# Redesigning a nanobody against a VOC family protein

Our target was a protein of the vicinal oxygen chelate (VOC) family from Alphaproteobacteria, possibly one domain of a longer chain.

Target sequence: MADHGTFHWNELSTTDVEGAKAFYSEVVGWSYDEMPNMSGGTYWIAKSGDAMAGGLMDMPEAAPAGTPPHWMSYLAIDDVDSAIAKVPGLGGTVLVEAFDIPNIGRMAVIQDPQGAVISLMTPAAQG

Starting nanobody: EVQLVESGGGLVQAGGSLRLSCVASGIKSSFYFAAWYRQPPGNERDWVATIFLDITTYADSVKGRFTVSRDNAKNTLYLQMNSLEPEDTATYYCWDYYREIWGQGTLVTVSS

Structure prediction before any mutation:
């Protein structure tokens, strides 16, 4: 289980995953492992040496056309429901209320008072 | 019950303007990742516009004429439609990506 308050994962959704892989291979030196079929296409694990650096995928089919390419960061959190309850009182915004992703965990999306967006996730037990 | 409710449709003459609204009920929604689609009579649902954070994108057929925006305080997504043409006639739907829900639609009819 990822430690509470640490970055759990970072993920790119893009319109050209092969182009992105080439770009970050040159800029950062990443190599890639392919994962089994994920919703909306192939999922790639970026690696820096032996370390997993993040995920890259084509824009999911569920995403509307014209969705811009973007990175999403995920913070591990012991109890996402308790955490997001604090957000409005601290000047932030809960963009997506907590919901379960089967076999993955419970996720919410928040915006801090300055406008930055990040996902919070309580990973599924043994998941 | 979670619903998105579109409003603001109606009959308008070519060259006219309409502003559609989409209000989330039964849930809080920021519409930070949302879209408008439309279904012309007898046709499939077509993408119109997307809003992601502060970035907006548009189908070529509406670019320059339509503007998507949101008001988080009112839990509302908007579509401003200017310079309407008969081919814009359709039922317009809003879509919330993360909850994967559609609204019931609002009919826009543009007459010559």
């Amino acid at each position: 289980m990822a430690d509470h308050g640490t970055f759990h994962w970072n993920e790119l959704s893009t319109t050209d995953v092969e182009g992105a892989k080439a770009f970050y291979s040159e800029v950062v030196g990443w190599s890639y492992d392919e994962m089994p079929n994920m919703s909306g296409g192939t999922y790639w694990i970026a690696k820096s040496g032996d370390a997993m650096a993040g995920g890259l995928m084509d824009m999911p089919e569920a995403a509307p056309a014209g969705t811009p390419p973007h990175w999403m960061s995920y913070l591990a959190i012991d109890d996402v429901d308790s955490a997001i309850a604090k957000v409005p009182g601290l000047g932030g915004t809960v963009l997506v209320e907590a919901f379960d992703i089967p076999n993955i965990g419970r996720m919410a999306v928040i915006q801090d008072p300055q406008g930055a967006v990040i996902s919070l996730m309580t990973p599924a037990a043994q998941g | 019950e979670v619903q998105l409710v579109e409003s603001g449709g109606g009959l308008v003459q070519a060259g006219g303007s309409l502003r559609l609204s989409c209000v989330a009920s039964g849930i809080k929604s920021s519409f930070y990742f949302a879209a408008w689609y439309r279904q012309p009579p007898g046709n499939e649902r077509d993408w119109v516009a997307t809003i992601f954070l502060d970035i907006t994108t548009y189908a070529d057929s509406v670019k320059g004429r339509f503007t998507v925006s949101r008001d988080n305080a009112k839990n509302t997504l908007y579509l401003q439609m200017n310079s309407l043409e008969p081919e814009d006639t359709a039922t317009y739907y809003c879509w919330d990506y993360y909850r994967e829900i559609w609204g019931q639609g609002t009919l826009v009819t543009v007459s010559s």

The site had two parts: a target loop rich in proline, alanine and glycine, running from P60 to P68, and neighboring strands bearing H70 and the greasy L95, V96, V109 and V117. Numbering runs sequentially along each chain, without an antibody scheme.

Every structure and effect you will meet here is a computed prediction, plausible but untested. Substitutions always refer to the nanobody, and each design was compared with its parent, the best design up to that point.

## 1. T57→H

Following T57→H, the nanobody was predicted to bind more weakly. In CDR2, T57 had rested against target G66 and hydrogen-bonded to its backbone. With histidine there, no reliable binding arrangement emerged. The ring may have been too bulky for such a close approach to the loop, and we kept the parent.

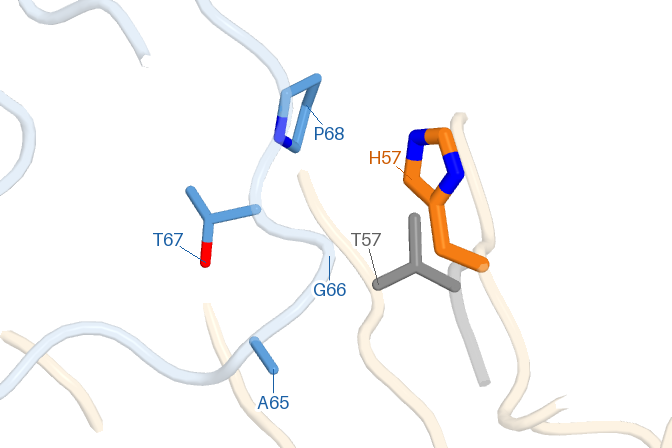
T57→H beside target A65 to P68, with the old side chain gray, the new one orange and target residues blue. In every panel, a dashed line is a polar contact in that particular model; the text follows the consensus of the predictions, so the two can differ.

## 2. A35→K + W95→Q + Y98→F

Taken together, A35→K + W95→Q + Y98→F appeared to disfavor binding in the model. Nanobody A35 and W95 had both touched target P64, while Y98 lay against target V96 and M107. The variant could not be placed with confidence. A charged lysine beside the proline ring is one suspect, but we cannot separate the substitutions.

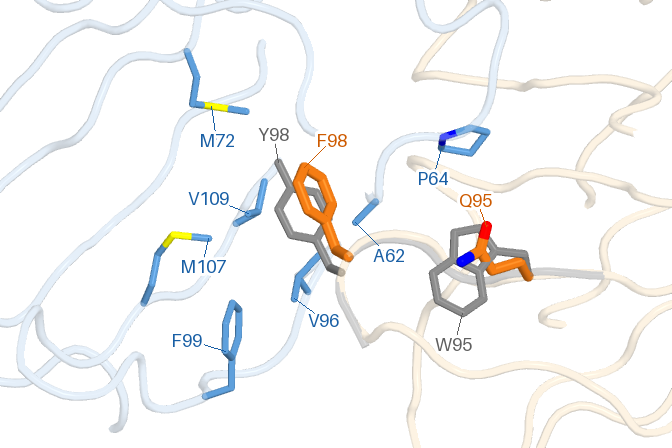
Y98→F and W95→Q laid onto the parent's pose, near target P64, V96 and M107.

## 3. S30→R + Y32→M + A35→P

Per the model, S30→R + Y32→M + A35→P probably impaired recognition. In CDR1, S30 had hydrogen-bonded to the backbone of target L95, Y32 had covered target L95, V96 and V109, and A35 had met target P64. The new arrangement was uncertain. Proline can distort a backbone, though any of these changes could have contributed.

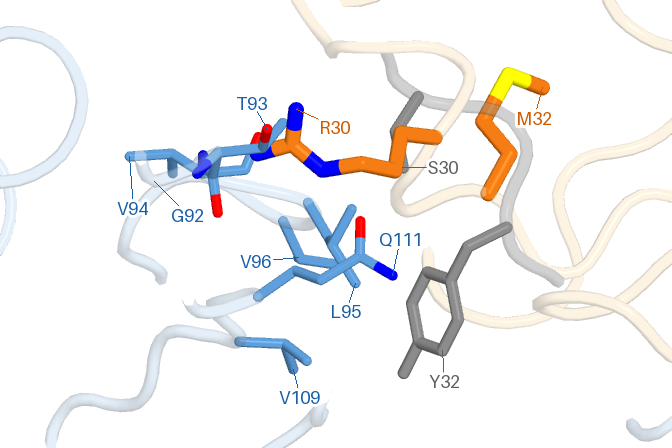
S30→R and Y32→M laid onto the parent's pose, near target L95, V96 and V109.

## 4. S30→G + T57→S

After S30→G + T57→S, we saw a loss in predicted affinity, with no dependable pose. Both original residues had hydrogen-bonded to target backbone, S30 at L95 and T57 at G66. Glycine has no hydroxyl and serine lacks threonine's methyl, so these small trims may have loosened both parts of the interface.

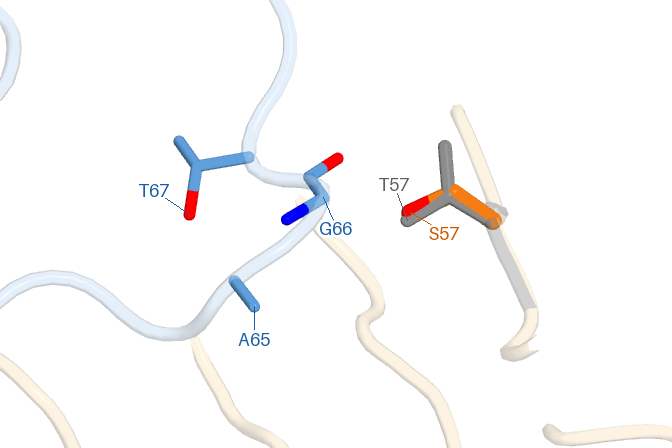
T57→S laid onto the parent's pose, beside target A65, G66 and T67.

## 5. S30→Q

Following S30→Q, the nanobody was expected to bind about as strongly as before. Glutamine gave up the hydrogen bond to the backbone of target L95, but stayed against that residue and reached target T93. The extra contact may have offset the lost bond. With no clear gain, the parent stayed.

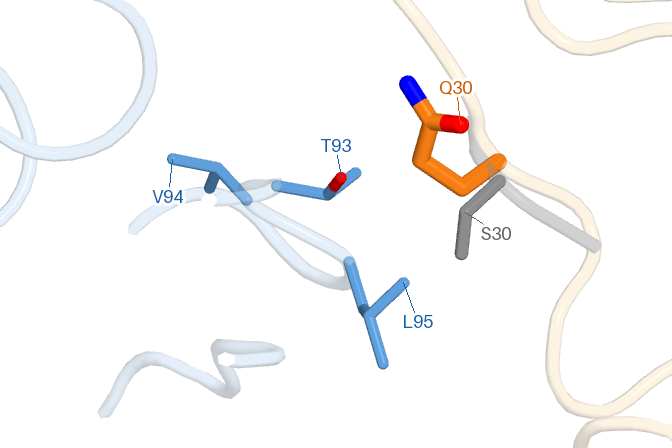
S30→Q beside target T93, V94 and L95.

## 6. L53→F

Taken on its own, L53→F appeared to disfavor binding in the model. This CDR2 leucine had leaned on target V117, and phenylalanine left the complex poorly defined. Both side chains are hydrophobic, so the trouble was probably the size or shape of the ring.

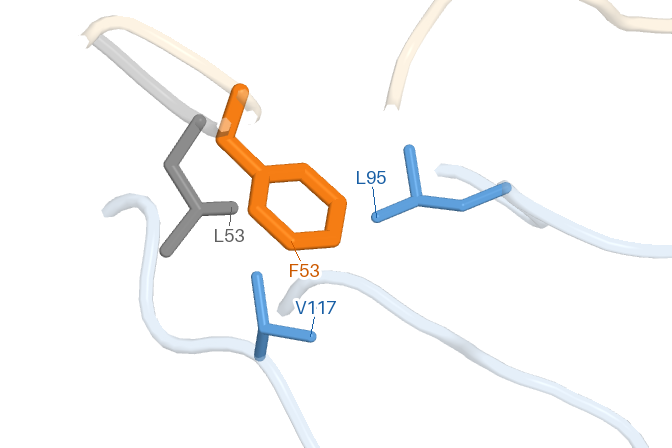
L53→F near target L95 and V117.

## 7. F52→D + Y97→V

Per the model, F52→D + Y97→V probably weakened recognition. Nanobody F52 had lain against target P68 and H70, and Y97, in CDR3, against target A62, A63 and P64. No convincing pose remained. Aromatic faces pair well with proline rings, and a small acid and a short valine were presumably poor replacements.

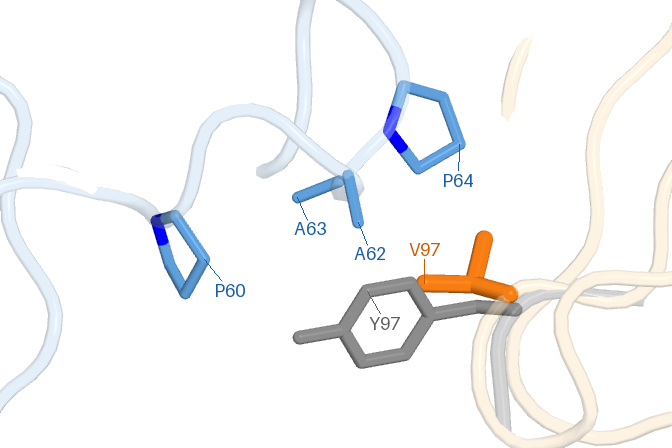
Y97→V laid onto the parent's pose, near target P60, A62, A63 and P64.

## 8. S30→D + Y32→L + F33→L

After S30→D + Y32→L + F33→L, predicted affinity fell below the parent's. Nanobody S30 and Y32 had engaged the strands around target L95, while F33 touched target P64 and T67. The model could not settle on a placement. Smaller side chains or the new charge could have been responsible.

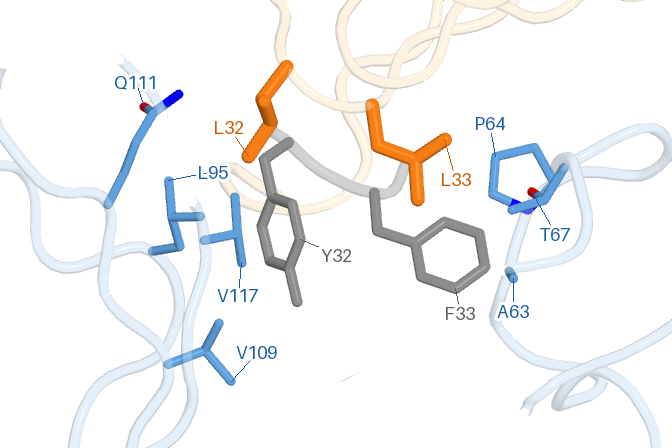
Y32→L and F33→L near target P64, T67, L95 and V109.

## 9. K28→Y + F52→T + Y97→I

Following K28→Y + F52→T + Y97→I, the nanobody was predicted to bind more weakly, again without a trustworthy pose. K28, in CDR1, had only grazed target E97. The likelier cost was removing the rings of F52 and Y97 from around target P68 and P64, this time without introducing a charge.

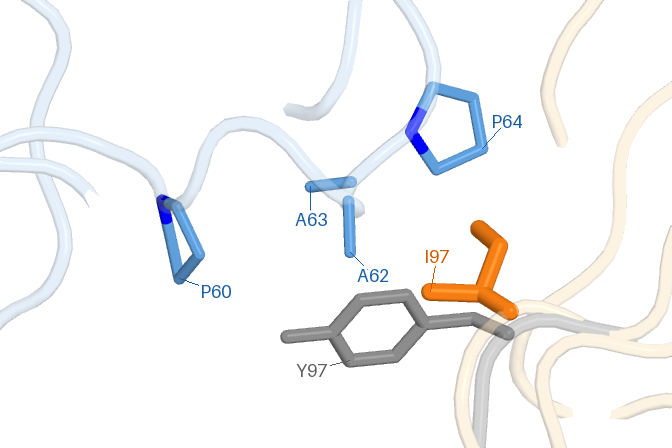
Y97→I laid onto the parent's pose, near target P60, A62, A63 and P64.

## 10. Y97→L + Y98→T + R99→N

As a group, Y97→L + Y98→T + R99→N appeared to disfavor binding in the model. In CDR3, Y97 had covered target A62 to P64, Y98 had met target V96 and M107, and R99 had brushed target L95 to E97. The variant's placement was unresolved, perhaps because smaller side chains no longer bridged loop and strands.

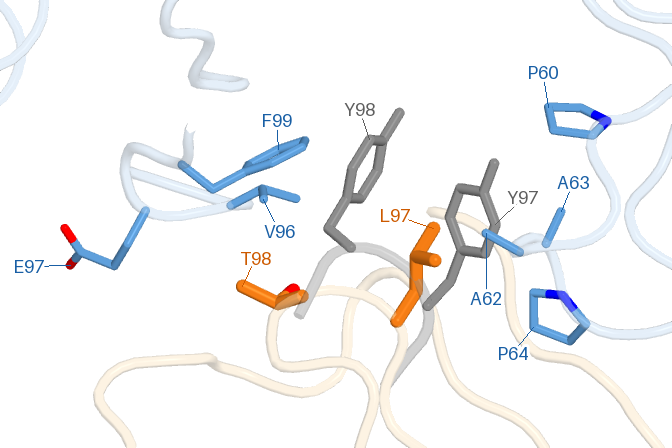
Y98→T and Y97→L near target A62, P64 and V96.

## 11. Y32→T + A35→M

Per the model, Y32→T + A35→M probably impaired recognition, and no firm pose emerged. Threonine offered less surface than Y32 had laid over target L95, V96 and V109. Methionine, meanwhile, may have crowded target P64, where alanine had fitted. We stayed with the starting design.

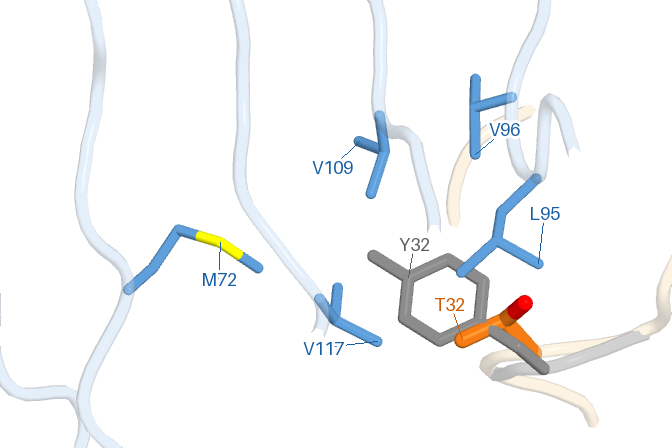
Y32→T laid onto the parent's pose, near target L95, V96 and V109.

## 12. F33→Y + F52→S + T57→L

After F33→Y + F52→S + T57→L, the nanobody showed a loss in computed affinity and could not be positioned reliably. All three positions had faced the target loop, F33 at P64 and T67, F52 at P68, and T57 at G66. Losing F52's ring or T57's hydroxyl may have mattered more than adding a hydroxyl to F33.

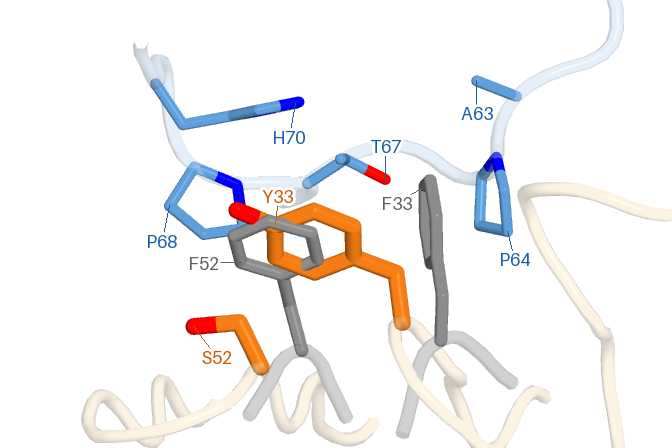
F33→Y and F52→S near target P64, T67, P68 and H70.

## 13. S30→T + I55→T + Y98→M

Following S30→T + I55→T + Y98→M, the nanobody was predicted to bind more strongly. Yet T30 lost serine's hydrogen bond and only skimmed target L95, T55 let go of target P68, and M98 kept target V96 but not M107.

Around them, nanobody F33 moved from target P64 and T67 to V96 and V109, Y32 left target V109, and F52 gained target T67. That repacking may explain the gain, since the substituted residues' own contacts do not. This design became the parent.

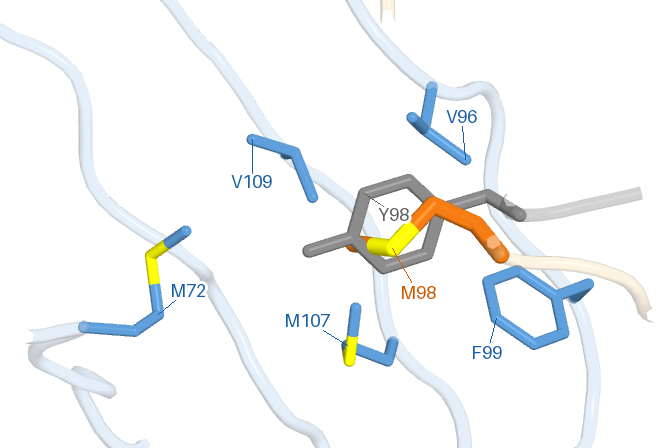
Y98→M near target V96, M107 and V109.

## 14. F33→N + L53→S + M98→Y

Taken together, F33→N + L53→S + M98→Y appeared to favor binding in the model, and the pose shifted. N33 touched target P64 in place of V96 and V109, S53 released target V117, and the restored Y98 covered target L95 and V96.

Nanobody T30 now met target T93 and hydrogen-bonded to Q111, while Y32 lost target L95 and W95 lost target A62. The benefit may have come from the new seating as a whole. We carried all three substitutions forward.

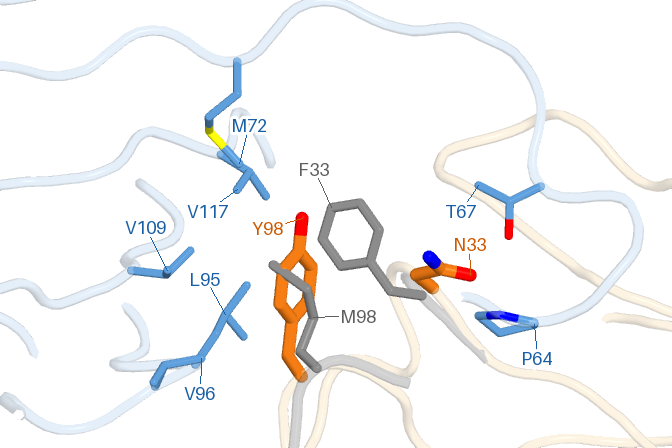
M98→Y and F33→N, with the parent laid onto the new pose, near target P64, L95, V96 and V109.

## 15. Y32→H + T55→S + R99→H

Per the model, Y32→H + T55→S + R99→H probably impaired recognition severely. H32 still touched target V117, as Y32 had in the shifted pose. But S55 only grazed target P68, where T55 had come to rest, and H99 lost arginine's hydrogen bonds to the backbone of target V94 and L95. Histidine may have been too short to reach that strand, though the drop belongs to the whole set. The parent stayed.

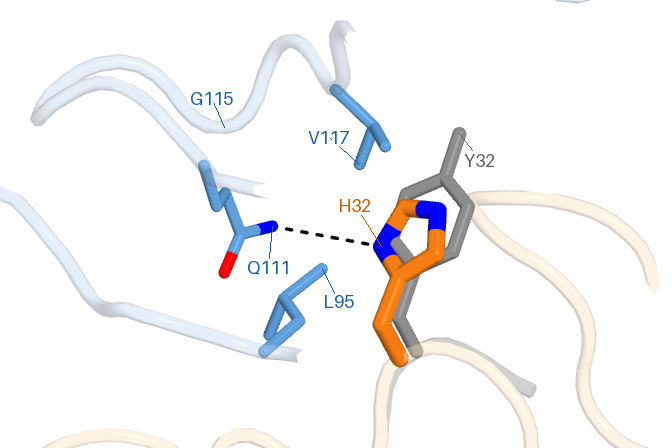
Y32→H near target L95, Q111, G115 and V117.

## 16. R99→K

After R99→K, the nanobody showed a gain in predicted affinity. Like arginine, lysine lay along target L95 and hydrogen-bonded to the backbone of target V94 and L95. The contacts therefore do not explain the gain, although the compact amino group may have suited the backbone carbonyls better. K99 was carried forward.

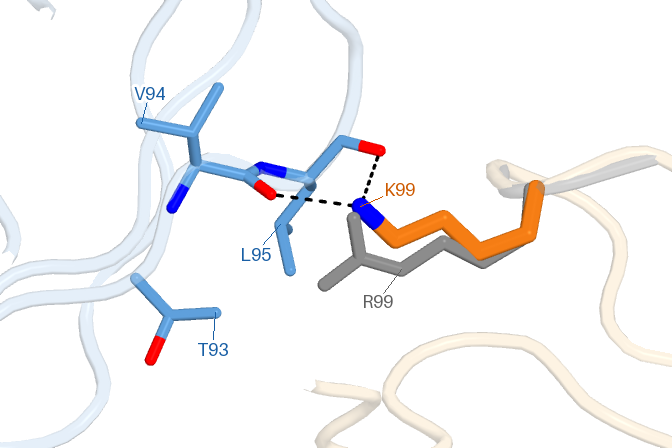
R99→K beside target T93, V94 and L95.

## 17. N33→W + W95→L

Following N33→W + W95→L, the nanobody was expected to bind more strongly. Where N33 had touched only target P64, W33 spread across target A63, P64, T67 and H70 and hydrogen-bonded to T67. Nanobody L95 just brushed target P64, which W95 had contacted more fully. The smaller leucine may have made room for the new tryptophan, but neither was tried alone. We kept both.

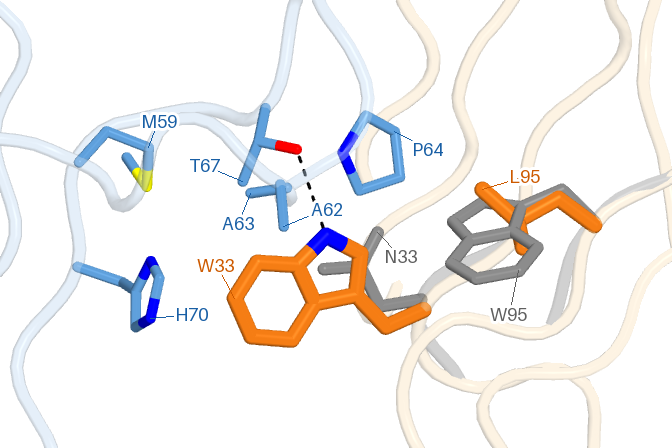
N33→W and W95→L near target A63, P64, T67 and H70.

## 18. Y32→G

Taken on its own, Y32→G appeared to disfavor binding in the model. Glycine lost tyrosine's contact with target V117, and nanobody Y98 also lost target V109. The ring probably both covered a greasy spot and helped hold nearby residues in place, so we retained it.

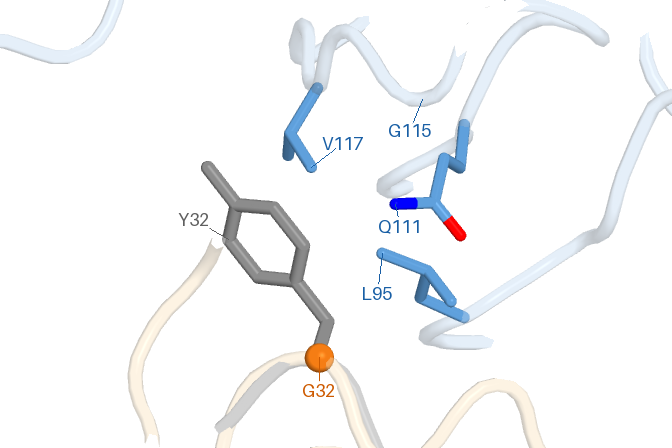
Y32→G near target L95, Q111, G115 and V117.

## What this target wants

The best was design 17, predicted to bind far better than the start, through a confidently modelled interface. It carried S30→T + N33→W (originally F33) + L53→S + I55→T + W95→L + R99→K.

Final nanobody: EVQLVESGGGLVQAGGSLRLSCVASGIKSTFYWAAWYRQPPGNERDWVATIFSDTTTYADSVKGRFTVSRDNAKNTLYLQMNSLEPEDTATYYCLDYYKEIWGQGTLVTVSS

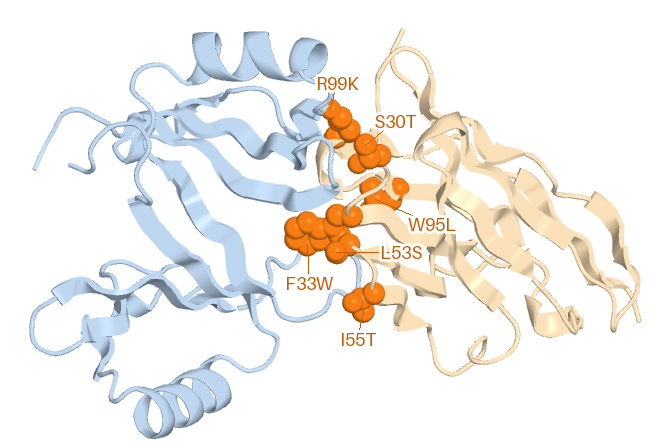
The final complex, target pale blue and nanobody pale orange, with side chains that differ from the start as orange spheres.

Around the target loop, the predictions favor aromatic side chains: nanobody W33 and Y97 at target P64, and F52 at target P68 and H70. Small A35 and the trimmed L95 of the nanobody accompany them. Hydrogen bonds secure the loop's backbone, from framework Y37 and W47 and CDR2's T50 to target A65, and from T57 to target G66.

On the strands, they favor nanobody Y32 against target V117, Y98 over target L95, V96 and V109, and T30 bonding to target Q111. Position 99 suits a long hydrogen-bond donor that reaches the backbone of target V94 and L95, with lysine preferred to arginine.

Single substitutions argue against histidine at nanobody position 57, phenylalanine at 53 and glycine at 32. Enlarging A35 or removing the rings at 52 and 97 also looked unfavorable, though only in combinations. The predictions favor a binder that cups the prolines, bonds to exposed backbone and covers the greasy strands without crowding them.